Researcher: Which surface of the target does the binder cover? The target is a bacterial DUF4242 domain-containing protein: MPKFLTFHCEPEKTWEKLEEAYKQLAKETTAVWIRTYYQREKGRRICEWDAPSEESIIVIFKRMCITWEEILSVEEILPMRWR

The starting binder is an antibody Fv, numbered sequentially along each chain: VH: EVQLVQSGPELKKPGASVKVSCKASGYTFNQYLTNWVRQAPGQGLEWMGWIESNSGKPTYADDFKGRFVFSLDTSVSTAYLQISSLKAEDTAVYYCERYPSEDNWGQGTLVTVSS VL: DIQVTQSPSSLSASVGDRVTITCITSTDVKDFLNWYQQKPGKVPKLLISGASTLQPGVPSRFSGSGSGTDFTLTISSLQPEDVATYYCLQYYTLFDTFGQGTKVEIK

A model of the two together, with the target as the first chain:
């Protein structure tokens, strides 16, 4: 499954709104949300996804009224490769 | 305040081209989509597609693949709709809309195509 | 592509009547359906999002219900200012689909 990182800057979004979104994201099965790194002070998030395509993530963002700055297709490089 | 201001009405002959502009203000343009919606006189709303303001990547509804081109100029927070090889049936009001929508529509641009 | 069939295509009712407009989608769209109002000569206005969420500033006589494939917009007591064409929009998939519209008039 291809891996993506999505980048967000939504400083006006309340925790209540984010929590609602997380509850729905956790139920998605086509594009699977793995985790989010959250810089609370600036409202910045980096979300990790396993998904068949960028479009499968965008449709979720569209439905959930989530804005994003960038979506990157990525590969994991783990230090275990050299241990 | 969120605003979307479209270019003025256009009168064109069949076979010509037109470029409609949609200038955005009051929001972070590059974090949103811009939808395009068509309404022929006396007819319903038709979703045409969107352009991603961050990447410039367009998505077109099937009926609008071909002569319809979405583009943008992020330096002036403006989205564009270009229609080439105009036909009489292209006569319509063309709206831009910010996604996610909170009633953020442009005022509409009437494009009239007649001989 | 998801087909959205709106009914009726037009209706005429008296002030104070209860008005019901329906949208049927060809596949399950969960609750990802919006209702819009367009008054003559005006831009569309979002009334209801997510099948049932009333937008700020929209009168409480408007309500939305349904999920899956069957959706309803109800105006509990029609007022003269509700003369408009009403559209549903599914936004479940990457491609949006408007219903064909329902024109509401006063008798």
């Amino acid at each position: 499954m291809p891996k993506f990182l999505t980048f967000h800057c939504e400083p006006e979004k309340t925790w209540e709104k984010l929590e609602e979104a997380y509850k729905q994201l956790a139920k998605e099965t086509t594009a699977v949300w793995i985790r989010t790194y959250y810089q609370r002070e600036k409202g910045r998030r980096i979300c990790e996804w396993d998904a068949p395509s960028e479009e499968s993530i965008i449709v979720i963002f569209k439905r959930m009224c989530i804005t994003w700055e960038e979506i990157l297709s990525v590969e994991e490089i783990l230090p275990m490769r050299w241990r | 305040e969120v605003q979307l201001v479209q270019s003025g009405p256009e009168l064109k002959k069949p076979g010509a081209s037109v470029k409609v502009s949609c200038k955005a203000s009051g929001y972070t343009f590059n974090q949103y989509l811009t939808n395009w919606v068509r309404q022929a006189p006396g007819q319903g709303l038709e979703w045409m597609g969107w352009i991603e303001s961050n990447s410039g990547k367009p998505t077109y509804a099937d009926d609008f693949k071909g002569r319809f081109v979405f583009s943008l100029d992020t330096s002036v927070s403006t989205a564009y709709l270009q229609i080439s090889s105009l036909k009489a049936e292209d006569t319509a009001v063309y709206y831009c809309e910010r996604y996610p929508s909170e009633d953020n529509w442009g005022q509409g641009t009437l494009v009239t195509v007649s001989s | 592509d998801i087909q959205v069939t709106q009914s009726p295509s037009s209706l005429s009712a008296s002030v104070g009547d209860r008005v019901t407009i329906t949208c049927i989608t060809s596949t399950d769209v969960k609750d990802f359906l919006n209702w819009y109002q367009q008054k003559p000569g005006k831009v569309p206005k979002l009334l209801i999002s997510g099948a049932s969420t009333l937008q700020p500033g929209v009168p409480s006589r408007f309500s939305g219900s349904g999920s899956g494939t069957d959706f309803t917009l109800t105006i509990s007591s029609l007022q003269p200012e509700d003369v408009a064409t009403y559209y549903c929009l599914q936004y479940y998939t990457l491609f949006d689909t408007f219903g064909q519209g329902t024109k509401v008039e006063i008798k």

Modeller: It covers a helix bearing the target's Lys62 and Arg63, and the following stretch from Cys65 to Glu69. Every structure and effect here is predicted; none is measured.

Researcher: What happens to binding with phenylalanine in place of heavy-chain Tyr99?

Modeller: Predicted binding is roughly unchanged. Either ring rests against target Lys62, so the hydroxyl seems dispensable. The starting sequence remains the working design.

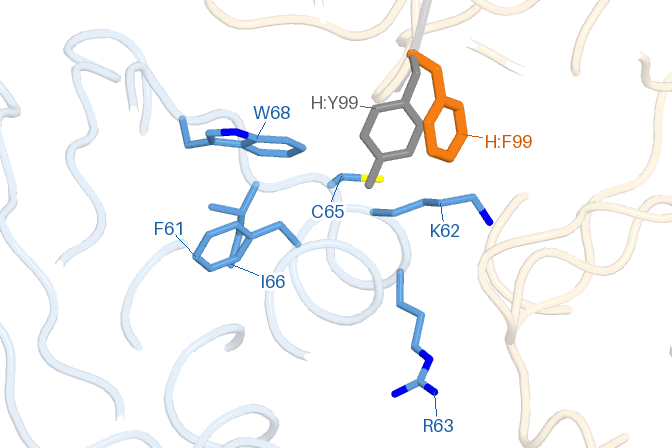
Phenylalanine in place of heavy-chain Tyr99 near target Lys62 and Cys65, with the old side chain gray, the new orange and target residues blue. Throughout, dashed lines are the polar contacts of just the one model drawn; only those that persist from model to model count as bonds in the text.

Researcher: Do valine in place of heavy-chain Tyr99 and threonine in place of light-chain Tyr92 loosen the hold?

Modeller: Yes, the modelled hold is reduced. Valine still meets target Lys62, but threonine loses the ring's packing on target Arg63, keeping only the backbone hydrogen bond. Light-chain Thr93 and Leu94 also lose their bonds to Lys62. Either substitution could be responsible; neither stays.

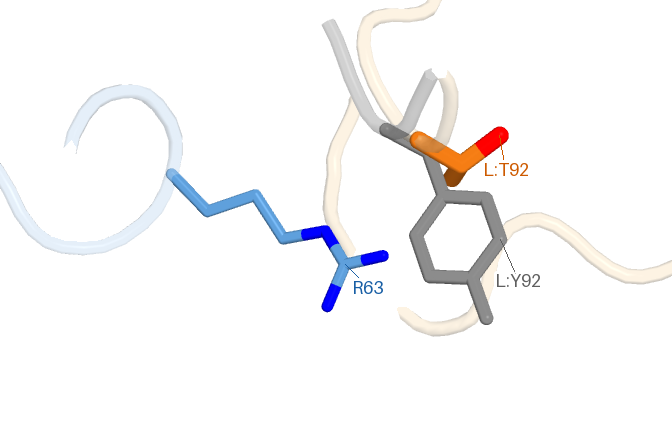
Threonine in place of light-chain Tyr92, beside target Arg63.

Researcher: Up, down or flat for arginine in place of light-chain Tyr92?

Modeller: Sharply down in the prediction, so tyrosine stays. No reliable binding arrangement emerges. Plausibly, trading the ring that lies against target Arg63 for another positive charge replaces packing with repulsion.

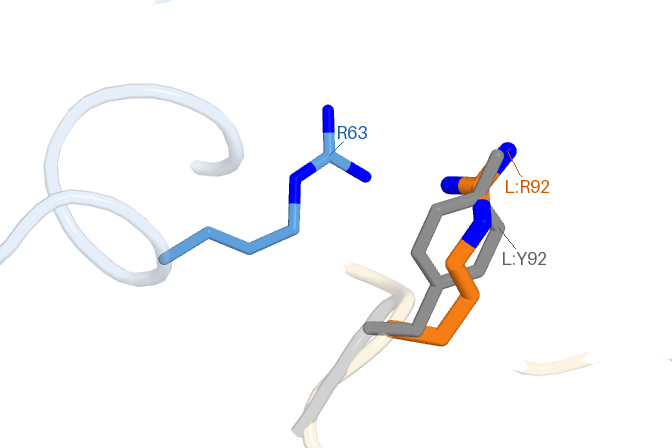
Arginine in place of light-chain Tyr92, overlaid on the earlier pose beside target Arg63.

Researcher: Do asparagine in place of heavy-chain Ser55 and phenylalanine in place of heavy-chain Tyr99 enhance affinity?

Modeller: No, computed affinity is comparable. Serine has no steady contact, asparagine only grazes target Glu54, and phenylalanine keeps the contact with target Lys62. The working design stands.

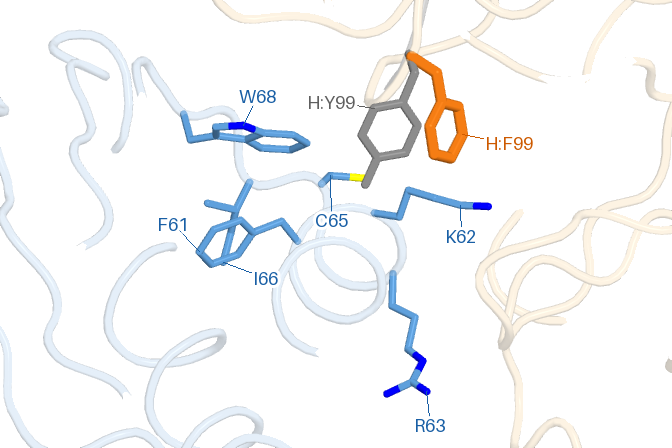
Phenylalanine in place of heavy-chain Tyr99, near target Phe61, Lys62 and Cys65.

Researcher: What happens with proline in place of heavy-chain Tyr99, tryptophan in place of light-chain Phe32 and leucine in place of light-chain Tyr91?

Modeller: Predicted binding weakens, and we keep none of them. The binder shifts, and proline meets target Cys65 instead of Lys62. Tryptophan preserves packing on target Arg63, but leucine scarcely reaches it. Losing aromatic cover there may contribute.

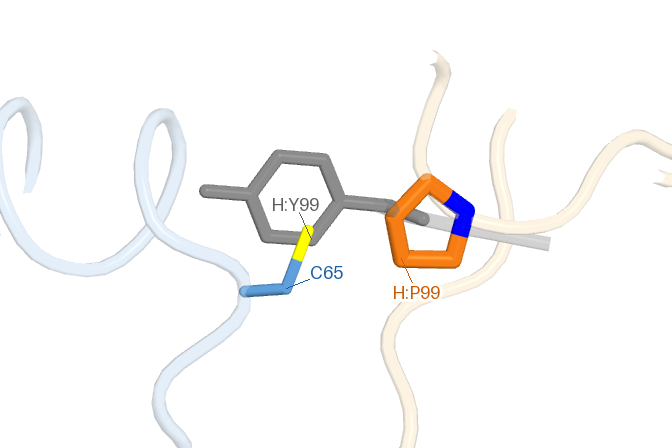
Proline in place of heavy-chain Tyr99 beside target Cys65, with the old binder overlaid on the new pose.

Researcher: Is the hold reduced by alanine in place of both heavy-chain Tyr32 and Leu33, with proline in place of light-chain Leu94?

Modeller: Yes, greatly in the model, so these are dropped. No dependable pose remains. The original residues cover target Thr67, Trp68 and Glu55, respectively. Alanine offers little packing surface, and proline lacks a backbone NH, which might disrupt Leu94's hydrogen bond to target Lys62.

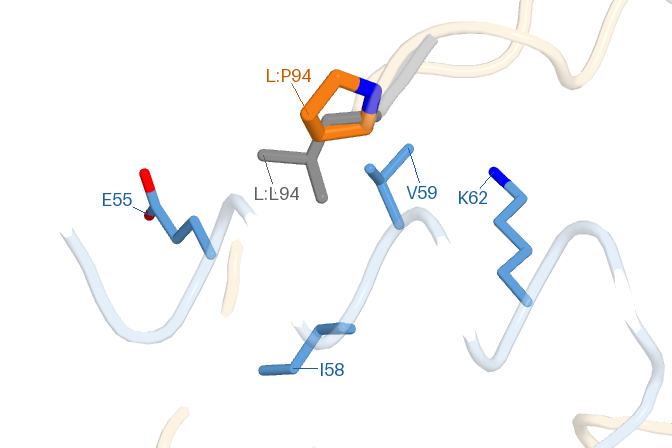
Proline in place of light-chain Leu94, with target Glu55, Ile58, Val59 and Lys62.

Researcher: Up, down or flat for heavy-chain threonine in place of Asn30, glutamate in place of Gln31 and phenylalanine in place of Tyr99?

Modeller: Up, as predicted binding goes, making this the working design. The pose shifts. Position 31 leaves target Thr67 and Glu69 for another loop, packing on Glu10 and Glu12 and hydrogen-bonding to the backbone of Glu12 and Lys13. Backbone NH groups can suit a carboxylate even among acidic neighbours. Heavy-chain position 30, formerly just brushing target Trp68, makes a backbone hydrogen bond to Thr67. Phenylalanine is neutral alone and now makes little contact, so the other substitutions probably matter more.

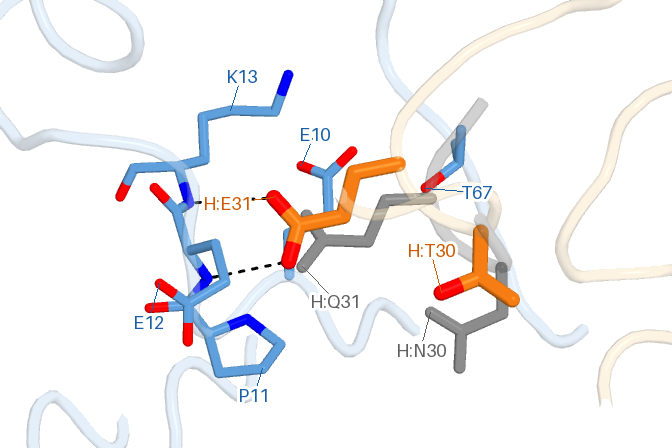
Heavy-chain glutamate in place of Gln31 and threonine in place of Asn30 near target Glu10 to Lys13 and Thr67, with the old binder overlaid on the new pose.

Researcher: Is affinity enhanced by glutamine in place of heavy-chain Glu31, serine in place of heavy-chain Glu52 and methionine in place of light-chain Leu94?

Modeller: No, expected affinity is greatly diminished; we discard them. The binder moves, and glutamine sits on target Trp68 and Glu69, abandoning the Glu12 loop. Serine gives up most of the packing on target Thr67 and Trp68, while methionine loses Ile58 and the bond to Lys62. This fits an anchoring role for Glu31 without isolating it.

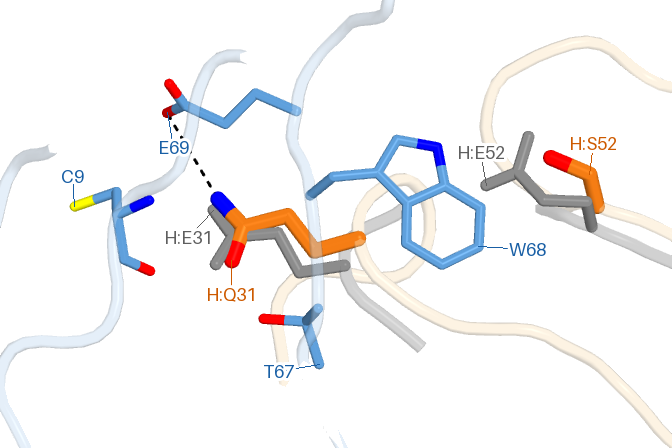
Heavy-chain glutamine in place of Glu31 and serine in place of Glu52 near target Thr67 to Glu69, with the old binder overlaid on the new pose.

Researcher: What happens with heavy-chain tyrosine in place of Leu33 and asparagine in place of Glu52?

Modeller: Predicted binding improves, and both join the working design. Leucine packs only on target Lys62; tyrosine also spans Phe61 and Cys65 to Thr67, hydrogen-bonding to the Ile66 backbone. Asparagine exchanges glutamate's packing for a bond to the target's Trp68 backbone, and heavy-chain Asn54 gains bonds to target Cys9 and Thr67. The pair seems to suit exposed backbone.

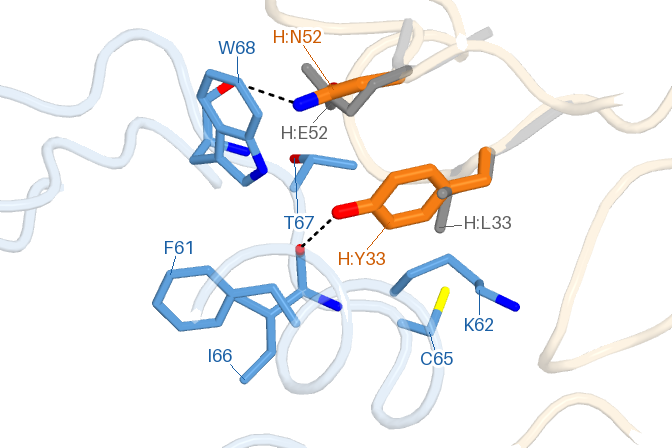
Heavy-chain tyrosine in place of Leu33 and asparagine in place of Glu52, with target Phe61, Lys62 and Cys65 to Trp68.

Researcher: Does isoleucine in place of heavy-chain Tyr32 loosen the hold?

Modeller: Yes, the computed hold is weaker, so tyrosine stays. Its ring lies against target Cys65, which isoleucine hardly reaches. Heavy-chain Tyr33 also loses target Phe61, suggesting that the ring helps position its neighbour.

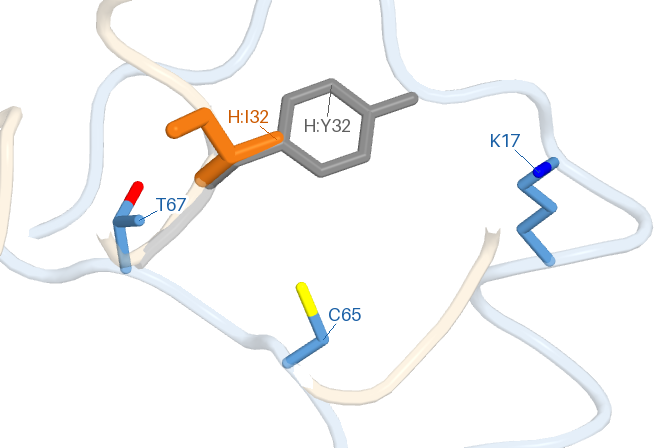
Isoleucine in place of heavy-chain Tyr32, near target Lys17, Cys65 and Thr67.

Researcher: Up, down or flat for heavy-chain arginine in place of Glu31, and tyrosine in place of both Trp50 and Asn54?

Modeller: Far down in the prediction; none is kept. Arginine touches target Glu10 and Pro11 but loses the backbone bonds, despite its seemingly complementary charge. Position 50 keeps target Lys62 but loses Ile58. Position 54 trades target Cys9, Thr67 and Trp68 for Glu69. Their individual costs are unclear.

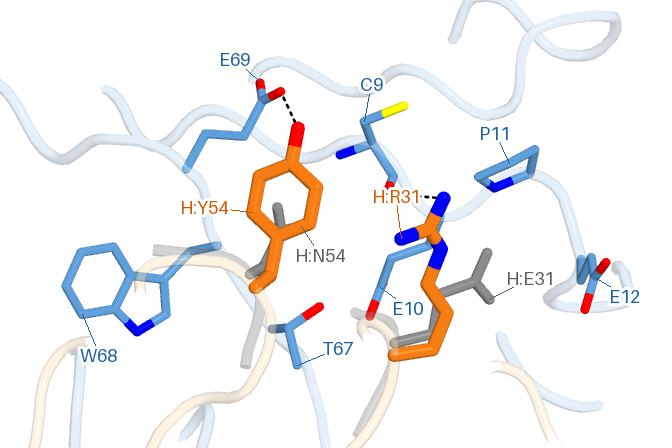
Heavy-chain arginine in place of Glu31 and tyrosine in place of Asn54, near target Cys9 to Glu12 and Thr67 to Glu69.

Researcher: Does histidine in place of heavy-chain Asn54 enhance affinity?

Modeller: No, modelled affinity is comparable, and asparagine stays. Histidine gives up the hydrogen bonds to target Cys9 and Thr67 and packs on Cys9, Trp68 and Glu69. Those bonds appear replaceable.

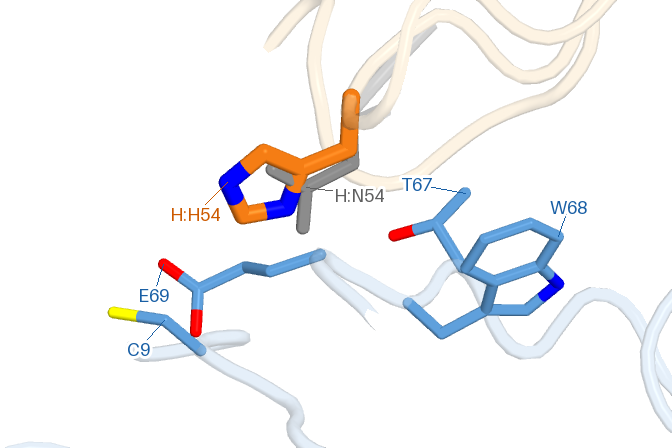
Histidine in place of heavy-chain Asn54, with target Cys9 and Thr67 to Glu69.

Researcher: What happens with arginine in place of heavy-chain Ser101?

Modeller: Predicted binding barely moves, so serine stays. Both touch target Cys65, and arginine adds a salt bridge to target Glu20. The cost of shedding water and immobilising a long side chain may cancel that benefit.

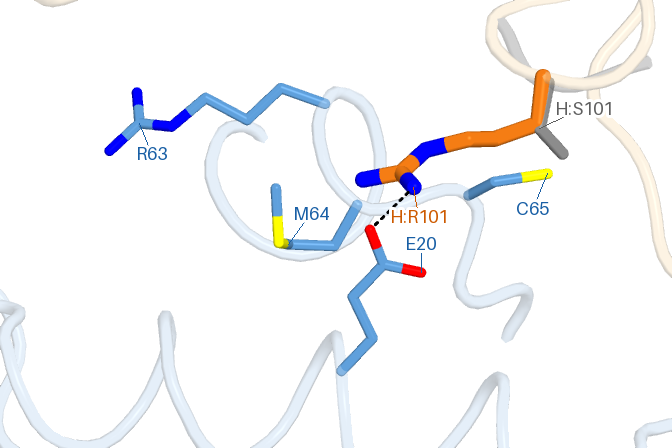
Arginine in place of heavy-chain Ser101, near target Glu20 and Cys65.

Researcher: Is the hold reduced by heavy-chain valine in place of Asn52, tyrosine in place of Asn54 and isoleucine in place of Ser101?

Modeller: Yes, the expected hold is much weaker, and the working design stands. Valine packs on target Trp68, but its side chain cannot hydrogen-bond. Tyrosine again leaves target Cys9 and Thr67 for Glu69, and isoleucine only skims Arg63 and Cys65. Losing several polar contacts together probably hurts.

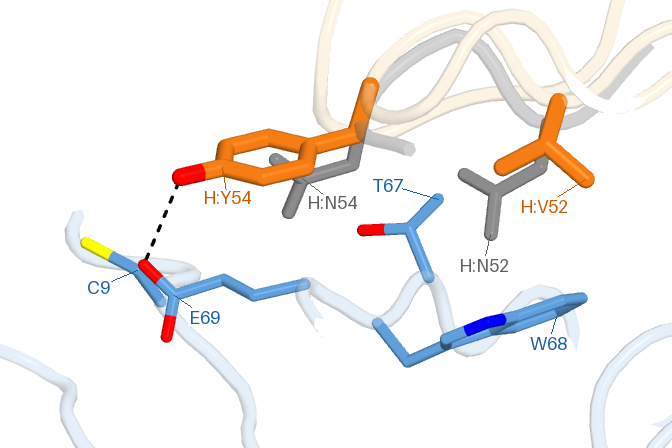
Heavy-chain tyrosine in place of Asn54 and valine in place of Asn52, with target Cys9 and Thr67 to Glu69.

Researcher: Up, down or flat for asparagine in place of heavy-chain Ser55?

Modeller: Up in the prediction, and it is kept. Serine bonds to target Trp68 backbone to backbone; asparagine bonds to the backbone of both Trp68 and Glu69. The same substitution does little in the earlier step alongside Phe99, presumably because the starting pose leaves this stretch out of reach.

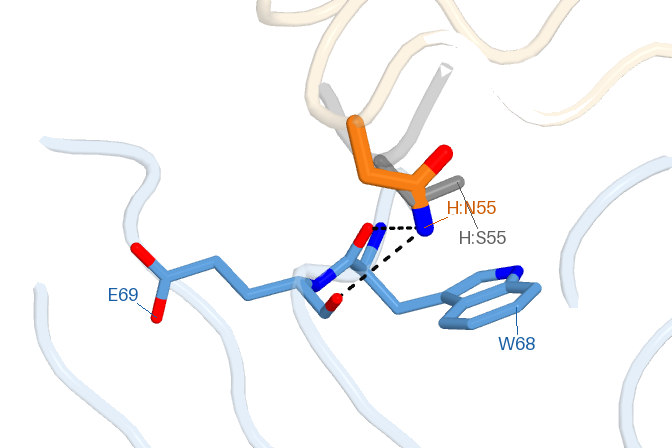
Asparagine in place of heavy-chain Ser55, with target Trp68 and Glu69.

Researcher: Which design is best overall?

Modeller: This one, predicted to bind far better than the start, carries heavy-chain Thr30, Glu31, Tyr33, Asn52, Asn55 and Phe99 with the original light chain: VH: EVQLVQSGPELKKPGASVKVSCKASGYTFTEYYTNWVRQAPGQGLEWMGWINSNNGKPTYADDFKGRFVFSLDTSVSTAYLQISSLKAEDTAVYYCERFPSEDNWGQGTLVTVSS VL: DIQVTQSPSSLSASVGDRVTITCITSTDVKDFLNWYQQKPGKVPKLLISGASTLQPGVPSRFSGSGSGTDFTLTISSLQPEDVATYYCLQYYTLFDTFGQGTKVEIK

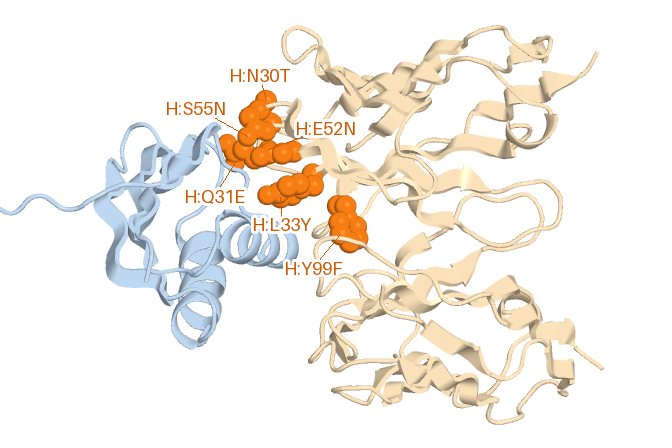
The final complex, with the target pale blue, the binder pale orange and side chains that differ from the start as orange spheres.

Researcher: What does this target want from a binder?

Modeller: The predictions favor hydrogen bonds to its exposed backbone, supported by aromatic packing. On the heavy chain, that means glutamate at 31 for the target's Glu12 loop, tyrosines at 32 and 33 around target Cys65, and asparagines at 52 and 55 along target Trp68 and Glu69. Position 54 accepts asparagine or histidine. On the light chain, they favor keeping Phe32 and Tyr92 against target Arg63, Leu94 on the helix, and Asp96 paired with target Lys62.

They argue against arginine at light-chain 92 and isoleucine at heavy-chain 32. Tyrosine at heavy-chain 54 and abandoning Glu31 also look risky, though both appear only in combinations. An extra salt bridge from heavy-chain 101 brings no predicted gain.